# Minibinder substitutions against a Streptomyces phosphoribosyltransferase

Target, a phosphoribosyltransferase from Streptomyces: MTGRVFSGSGPFLMSEPALEASLDALASAVTSQGSVDLIVGIAGGGVWPAAGLAARLGAPVFRVTARHNPSDALRTQATGQVSVHLDAPLADRLGGRILLVDDICGTGATFTAVARALTPRLERGCAMETLAVCTNTGSGQRPNWSAHAVDDWVVFPWEQPPVGIRLVPLPAPEVTST

Starting binder: MDLYEELKDHIPEDATEDEKETFIDMVEERMEQIAYYEGLDLDDPDDYEEALEAAFDQVSRQVEYEKEMLEAANA

The predicted pose of the binder on its target:
């Protein structure tokens, strides 16, 4: 549904220290190009990384909800369709450098949908960038920033590992940018 | 009865309809992950209920944790 690959080299463990190291590296890379004015966390995994980045970057953080169409899940034919809901009280006009944050970027459809939903609110000259802690190898779209490329489920600190399955530790982060 | 109808009354009253729908989507996705890695068959009623209970509990904790993180970040 989210474009995740289930039968790769993992599942992988993103321990709390590994997540912190990834956010440190991402924040350092992002801020090397200037300050961030707004961080938008995509609910269902993106909020924790977004909050962690907000603390590091000194920017406010808001949540948006993005959901895959239930008809797509039931029918399993129209992958990549995403409905986006903006939480009030997100301002009607957004300026500066905006960072959209998710935990994993699969197809990129979620980022595309969120960016489209926010576009009518953007002031002239506003920059909008995407950041995912992990990207799926083989995804068609890459976020502007990521720290890991993965081919299987990443079990984040807020998730329960599957029973009876050995997790593969993630290596040190290697920030990529596009 | 679909999953949304089954669970909608177990979600906090102050959640918007969009938040409820997002929660249910998260539960569905988590059920699929649990079933895949733990070898459960979601067409089997007992396995379905096992996956549903686990997914509901896990997603409920995740949502609450996300709220706490947002509050801390904006404090």
């Amino acid at each position: 549904m989210t474009g995740r690959v289930f039968s790769g080299s993992g599942p992988f463990l993103m321990s709390e220290p590994a997540l912190e190291a990834s956010l440190d590296a991402l924040a350092s890379a992002v801020t090397s190009q200037g300050s961030v004015d707004l961080i938008v966390g995509i609910a269902g995994g993106g909020v924790w990384p977004a909050a962690g980045l907000a603390a590091r970057l000194g920017a406010p953080v808001f949540r948006v909800t993005a959901r895959h169409n239930p008809s797509d899940a039931l029918r399993t034919q129209a992958t990549g369709q995403v409905s986006v809901h903006l939480d009030a009280p997100l301002a009607d006009r957004l300026g500066g450098r905006i960072l959209l944050v998710d935990d994993i970027c699969g197809t990129g459809a979620t980022f595309t949908a969120v960016a489209r939903a926010l576009t009518p609110r953007l002031e002239r000259g506003c920059a909008m960038e995407t950041l995912a802690v992990c990207t799926n190898t083989g995804s068609g779209q890459r976020p502007n920033w990521s720290a890991h490329a993965v081919d299987d489920w990443v079990v984040f600190p807020w998730e329960q590992p599957p029973v009876g399955i050995r997790l593969v530790p993630l290596p040190a982060p290697e920030v990529t940018s596009t | 009865m679909d999953l949304y109808e089954e669970l909608k009354d177990h979600i906090p009253e102050d959640a918007t309809e969009d938040e409820k729908e997002t929660f249910i989507d998260m539960v569905e996705e988590r059920m699929e992950q649990i079933a895949y890695y733990e070898g459960l068959d979601l067409d089997d009623p007992d396995d379905y209920e096992e996956a549903l209970e686990a997914a509901f509990d896990q997603v409920s904790r995740q949502v609450e944790y996300e709220k706490e993180m947002l509050e801390a970040a904006n404090a």

All structures and binding outcomes were computed rather than measured.

## 1. Asp18, Thr22 and Leu70

With Asp18 to Ala, Thr22 to Leu and Leu70 to Phe, predicted binding improved over the start. Phe70 extended its contact from target Val61 to Val47, Phe62 and Arg63, and Leu22 reached Ala43 as well as Thr65. Ala18 stayed against target His85 without the hydrogen bond. Broader nonpolar contact probably helped, although no substitution was isolated. This design became the reference, the best so far and the basis for further rounds.

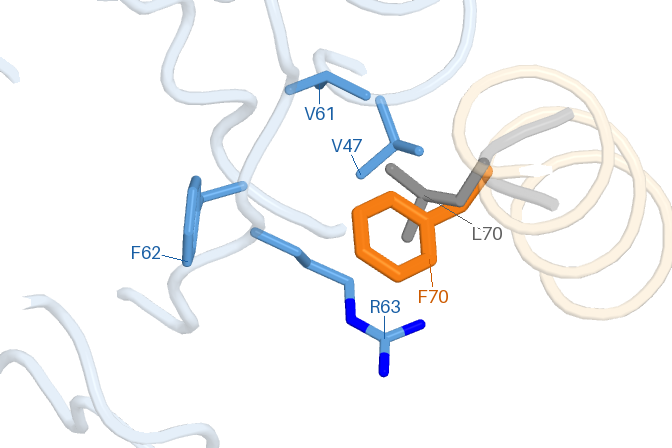
Leu70 to Phe (old side chain gray, new orange) with target Val47, Val61, Phe62 and Arg63 (blue). Dashes in these pictures mark polar contacts in a single prediction; some don't hold up in repeat predictions, and the text doesn't count them.

## 2. Thr16, Gln33 and Tyr37

Thr16 to Gly, Gln33 to Glu and Tyr37 to Glu came out far behind the reference in predicted binding and were discarded. No reliable complex could be modelled. Tyr37 had lain against target Pro11, Trp153 and Pro162 and hydrogen-bonded to Asp152, so glutamate plausibly sacrificed ring contacts while placing acid near acid.

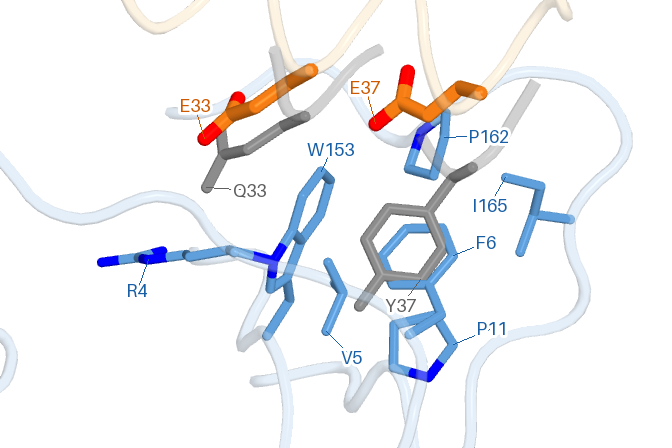
Tyr37 to Glu and Gln33 to Glu with target Phe6, Pro11, Trp153 and Pro162.

## 3. Leu42

Leu42 to Asp left predicted affinity essentially unchanged and was not kept. Neither side chain at this loop position engaged the target consistently.

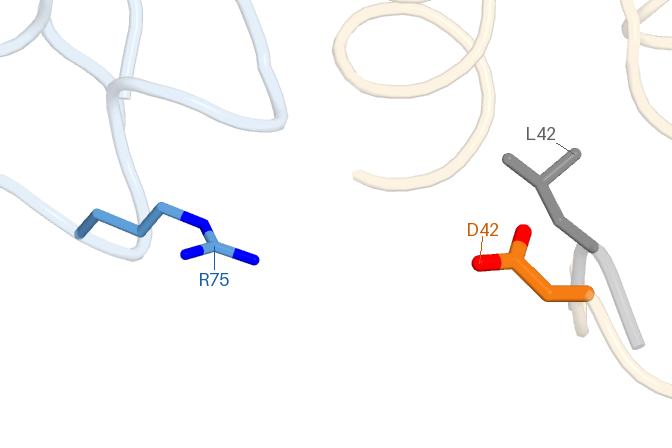
Leu42 to Asp with target Arg75.

## 4. Glu29, Tyr36 and Glu38

With Glu29 to Ile, Tyr36 to Trp and Glu38 to Leu, the modelled complex seemed about as tightly bound, and the reference stood. Position 29 remained outside the interface, and Trp36 still met target Phe6. Leu38 lost the hydrogen bond to the target Val163 backbone, but new contacts, including binder Tyr37 with target Ile165, may have compensated.

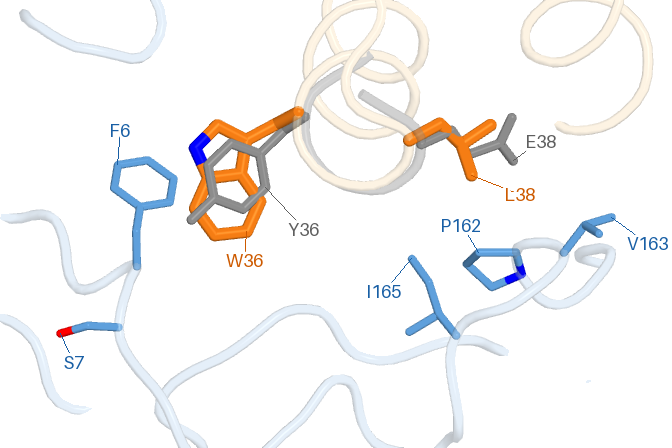
Tyr36 to Trp and Glu38 to Leu with target Phe6, Pro162 and Val163.

## 5. Tyr37, Glu66 and Phe70

For Tyr37 to Arg, Glu66 to Leu and Phe70 to Ala, the predicted outcome was a large loss, and none was kept. The binder could not be placed reliably. Both aromatic rings were gone, and leucine could not reproduce the hydrogen bonds from Glu66 to the backbone of target Gly44 and Gly45. Any of these losses could have contributed.

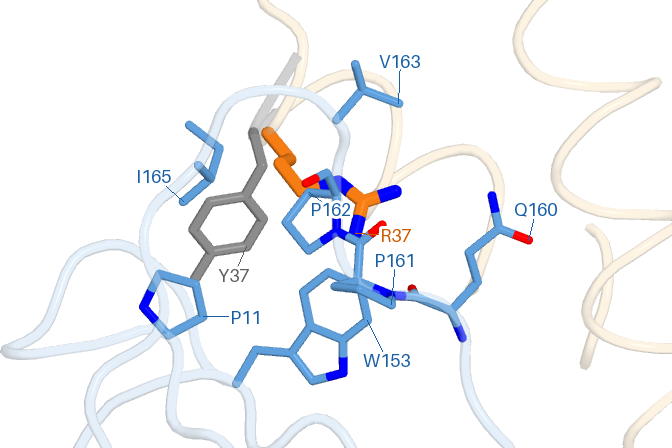
Tyr37 to Arg, overlaid on the earlier design's pose, with target Pro11, Trp153 and Pro162.

## 6. Tyr65

When Tyr65 to Trp was tried, modelled binding held steady, and tyrosine was retained. The larger ring kept target Trp48 but lost Trp158, suggesting that extra aromatic surface offered nothing here.

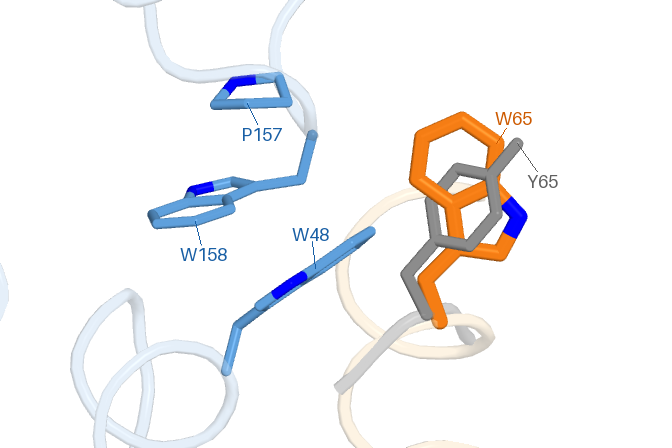
Tyr65 to Trp with target Trp48 and Trp158.

## 7. Tyr65

With Tyr65 to Gln, predicted binding improved, giving a new reference. Gln65 also touched only target Trp48, but binder Gln62 and Glu66 now reached that residue too, and Glu66 met Ala43. The slimmer side chain may have let its neighbours settle against the target in a way neither ring allowed.

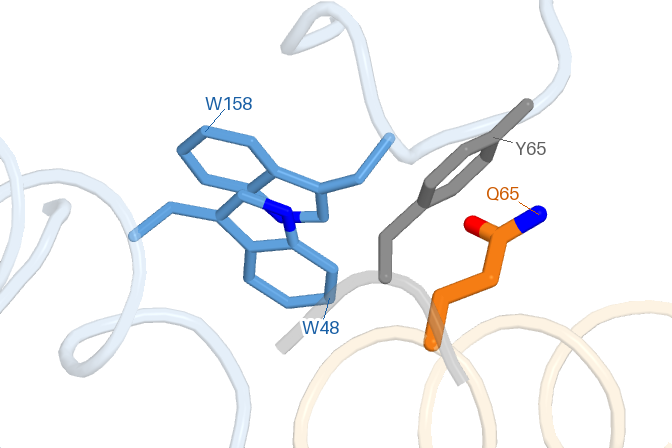
Tyr65 to Gln with target Trp48 and Trp158.

## 8. Leu22, Tyr37 and Arg61

Leu22 to Met, Tyr37 to Val and Arg61 to Asn fell behind the reference in the prediction and were dropped. Met22 preserved leucine's contacts. Val37 no longer reached target Phe6, Pro11 or Asp152, and Asn61 lost the hydrogen bond to target Gln160. Both replacements were probably too short.

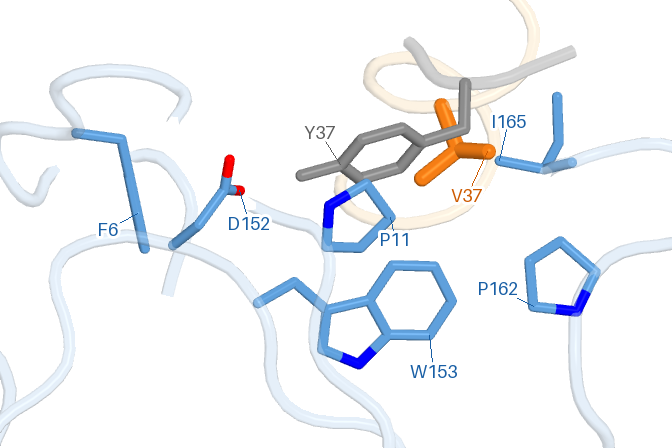
Tyr37 to Val with target Phe6, Pro11, Asp152 and Trp153.

## 9. Gln58, Phe70 and Asn74

Gln58 to Asp, Phe70 to Gln and Asn74 to Tyr lowered predicted affinity and were not adopted. Asp58 stayed against target Gln160, but Gln70 kept only Arg63, leaving Val47, Val61 and Phe62. Tyr74 covered the latter two, and binder Glu66 gained a salt bridge to Arg63 while losing its bond to Gly45. The new contacts apparently did not make up for those lost.

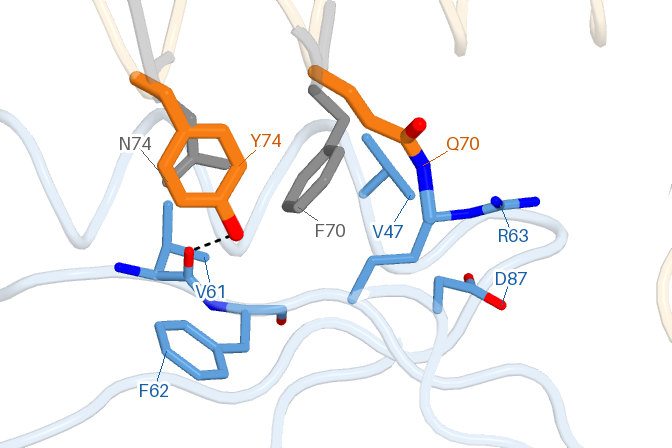
Asn74 to Tyr and Phe70 to Gln with target Val47, Val61, Phe62 and Arg63.

## 10. Glu21, Tyr37 and Phe70

With Glu21 to Asp, Tyr37 to Arg and Phe70 to Ala, predicted binding was far looser, and the reference stood. No dependable arrangement emerged. Shortening Glu21 may have disturbed its salt bridge with target Arg67, but the same two ring replacements had appeared in round 5, making them the likelier cause.

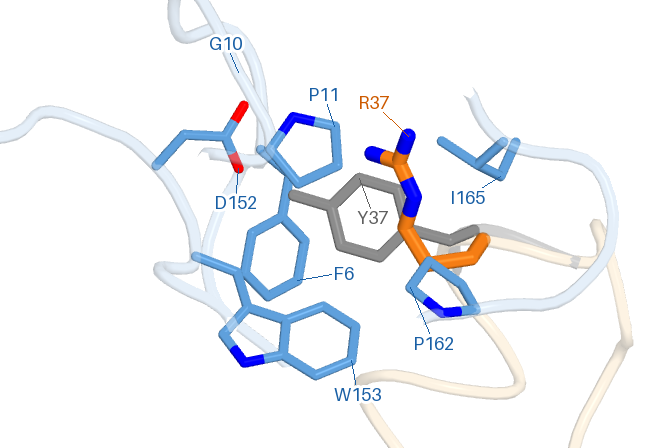
Tyr37 to Arg, overlaid on the earlier design's pose, with target Phe6, Asp152, Trp153 and Pro162.

## 11. Asp2, Asp25 and Ile34

For Asp2 to Ser, Asp25 to Glu and Ile34 to Leu, the predicted outcome was a gain, and this design became the reference. Asp25 had only grazed target Arg67 and His68, whereas the longer Glu25 rested against both and hydrogen-bonded to the His68 backbone. That reach was a plausible explanation, although positions 2 and 34, with no lasting target contact, could have acted indirectly.

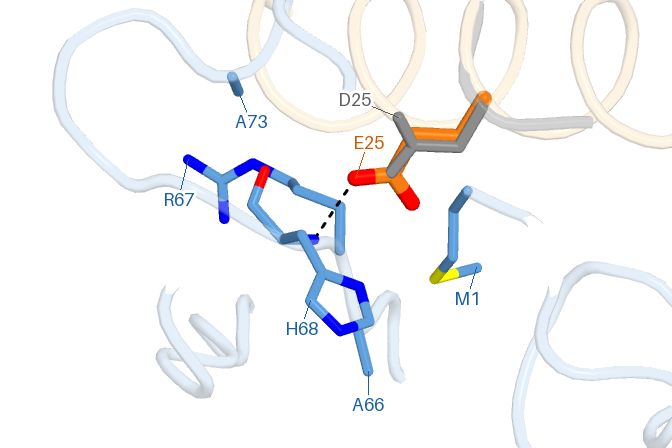
Asp25 to Glu with target Arg67 and His68.

## 12. Ala18, Glu38 and Glu66

When Ala18 to Glu, Glu38 to Arg and Glu66 to Leu were tried, modelled binding dropped sharply, and all were discarded. The binder's position became uncertain. Ala18 had sat against target Thr65, Arg67 and His85, and Glu38 had bonded to the Val163 backbone. As in round 5, Leu66 offered no polar group to the target's glycine loop, making it a suspect.

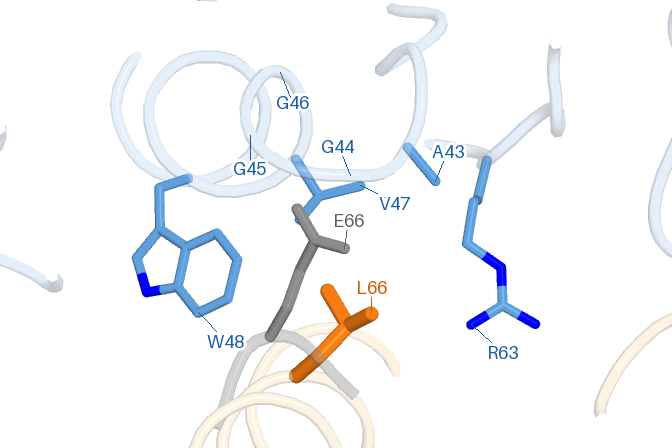
Glu66 to Leu with target Gly44, Gly45, Val47 and Trp48.

## 13. Glu32

With Glu32 to Arg, predicted binding stayed about where it was, so the reference was kept. Contact with target Thr2 disappeared, as did the salt bridge from binder Glu29 to target Arg4, while binder Tyr36 gained a hydrogen bond to the Ser7 backbone. These peripheral contacts seemed minor or exchangeable.

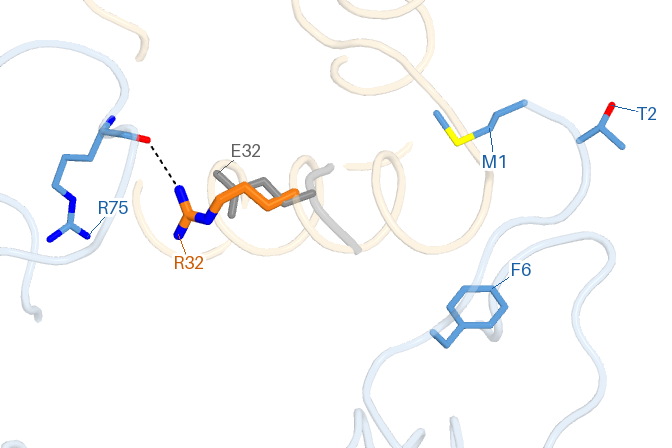
Glu32 to Arg with target Met1 and Thr2.

## 14. Met26, Tyr36 and Gln58

Met26 to Tyr, Tyr36 to Trp and Gln58 to Ser were predicted to land far behind the reference and were dropped. Tyr26 added hydrogen bonds to the backbone of target Ala43 and Gly44. However, Trp36 lost the Ser7 contact and Phe6 backbone bond that Tyr36 made in this reference, and Ser58 scarcely reached Gln160. The contacts did not fully explain so large a drop.

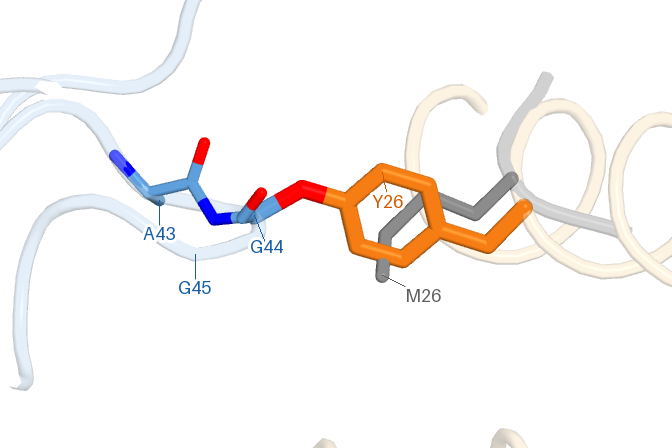
Met26 to Tyr with target Ala43, Gly44 and Gly45.

## 15. Tyr37

Tyr37 to Phe lowered predicted affinity and was not kept. The ring still met target Pro11, Trp153 and Pro162 and added Val155 and Ile165, but lost Phe6 and the hydrogen bonds to Asp152 and the Phe6 backbone. This lone substitution suggested that the hydroxyl mattered more than the added nonpolar contact.

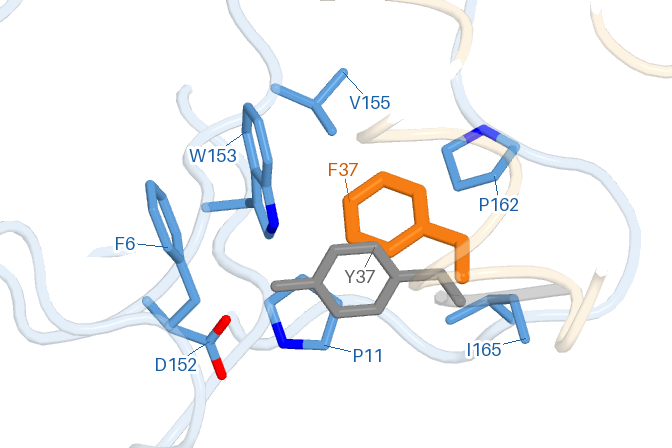
Tyr37 to Phe with target Phe6, Asp152, Trp153 and Ile165.

## 16. Gln33, Tyr36 and Glu38

With Gln33 to Glu, Tyr36 to Arg and Glu38 to Tyr, the modelled complex seemed more loosely bound, and the reference stood. Glu33 gained a salt bridge to target Arg4. Arg36 and Tyr38 kept their hydrogen bonds to the target backbone but lost side-chain contact with Ser7 and Val163, respectively, and binder Tyr37 left target Pro162. A poorer fit may have outweighed the new charge pair.

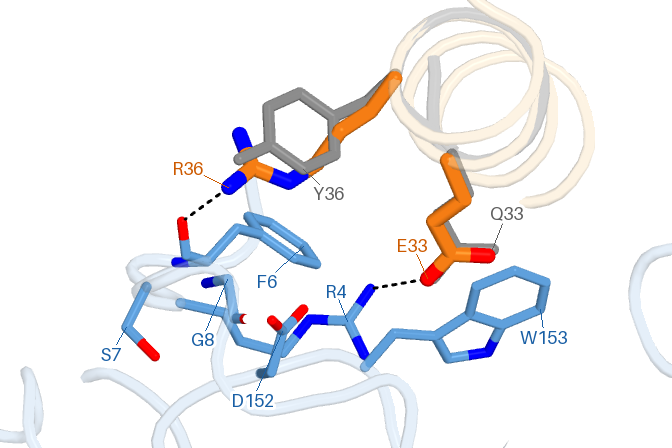
Gln33 to Glu and Tyr36 to Arg with target Arg4, Phe6, Ser7 and Trp153.

## 17. Glu32, Tyr36 and Gln58

For Glu32 to Ile, Tyr36 to Trp and Gln58 to His, the predicted outcome was a loss, and none was adopted. Ile32 moved from target Thr2 to Met1, and Trp36 again lacked the Ser7 contact and Phe6 backbone bond. His58 reached target Glu159, while binder Arg30 traded its salt bridge with that residue for a bond to the Gln160 backbone. Since Trp36 had been tolerated in round 4, its share of the loss was uncertain.

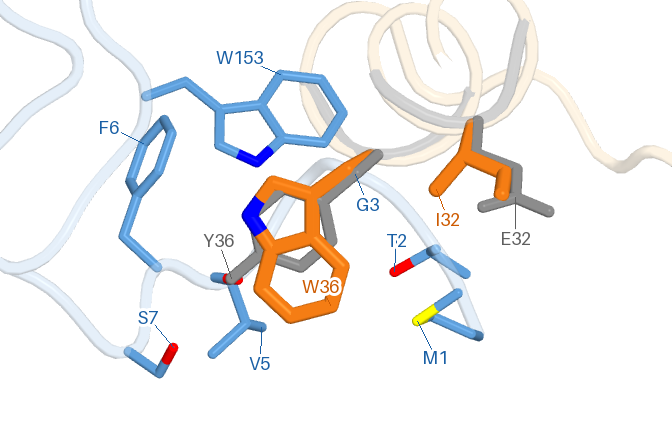
Tyr36 to Trp and Glu32 to Ile with target Met1, Thr2, Phe6 and Ser7.

## What the predictions favored

The best design came from round 11 and was predicted to bind far better than the start, with a confidently modelled interface. It carried Ser2, Ala18, Leu22, Glu25, Leu34, Gln65 and Phe70.

Final binder: MSLYEELKDHIPEDATEAEKELFIEMVEERMEQLAYYEGLDLDDPDDYEEALEAAFDQVSRQVEQEKEMFEAANA

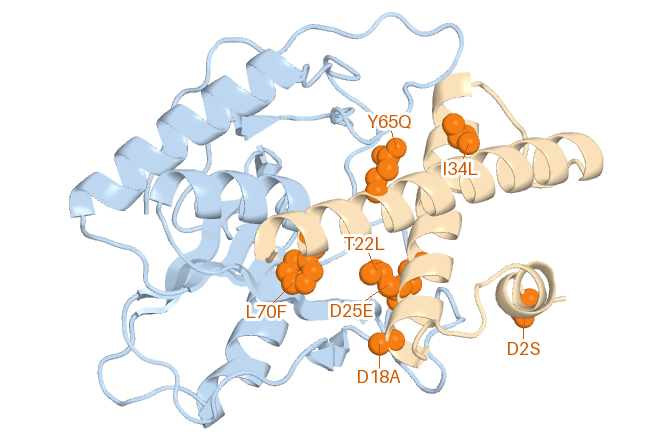
The final complex, with the target pale blue, the binder pale orange and side chains differing from the start as orange spheres.

In the binder's second helix, the predictions most clearly favored Tyr37, with its ring against target Trp153 and nearby prolines and its hydroxyl available to Asp152. The best design also paired small Ala18 with target His85, nonpolar Leu22 with Ala43 and Thr65, and long, acidic Glu21 and Glu25 with the Arg67 and His68 region. In the third helix, the predictions favored glutamine over a ring at position 65, glutamate at 66 for the backbone of target Gly44 and Gly45, and phenylalanine at 70 for Val47, Val61 and Phe62.

They argued against replacing Tyr37 or Phe70, making position 66 nonpolar, or combining tyrosine at 26 with tryptophan at 36 and serine at 58. Positions 32 and 42 tolerated new charges. Apart from positions 32, 37, 42 and 65, these preferences rested on grouped substitutions and remained tentative.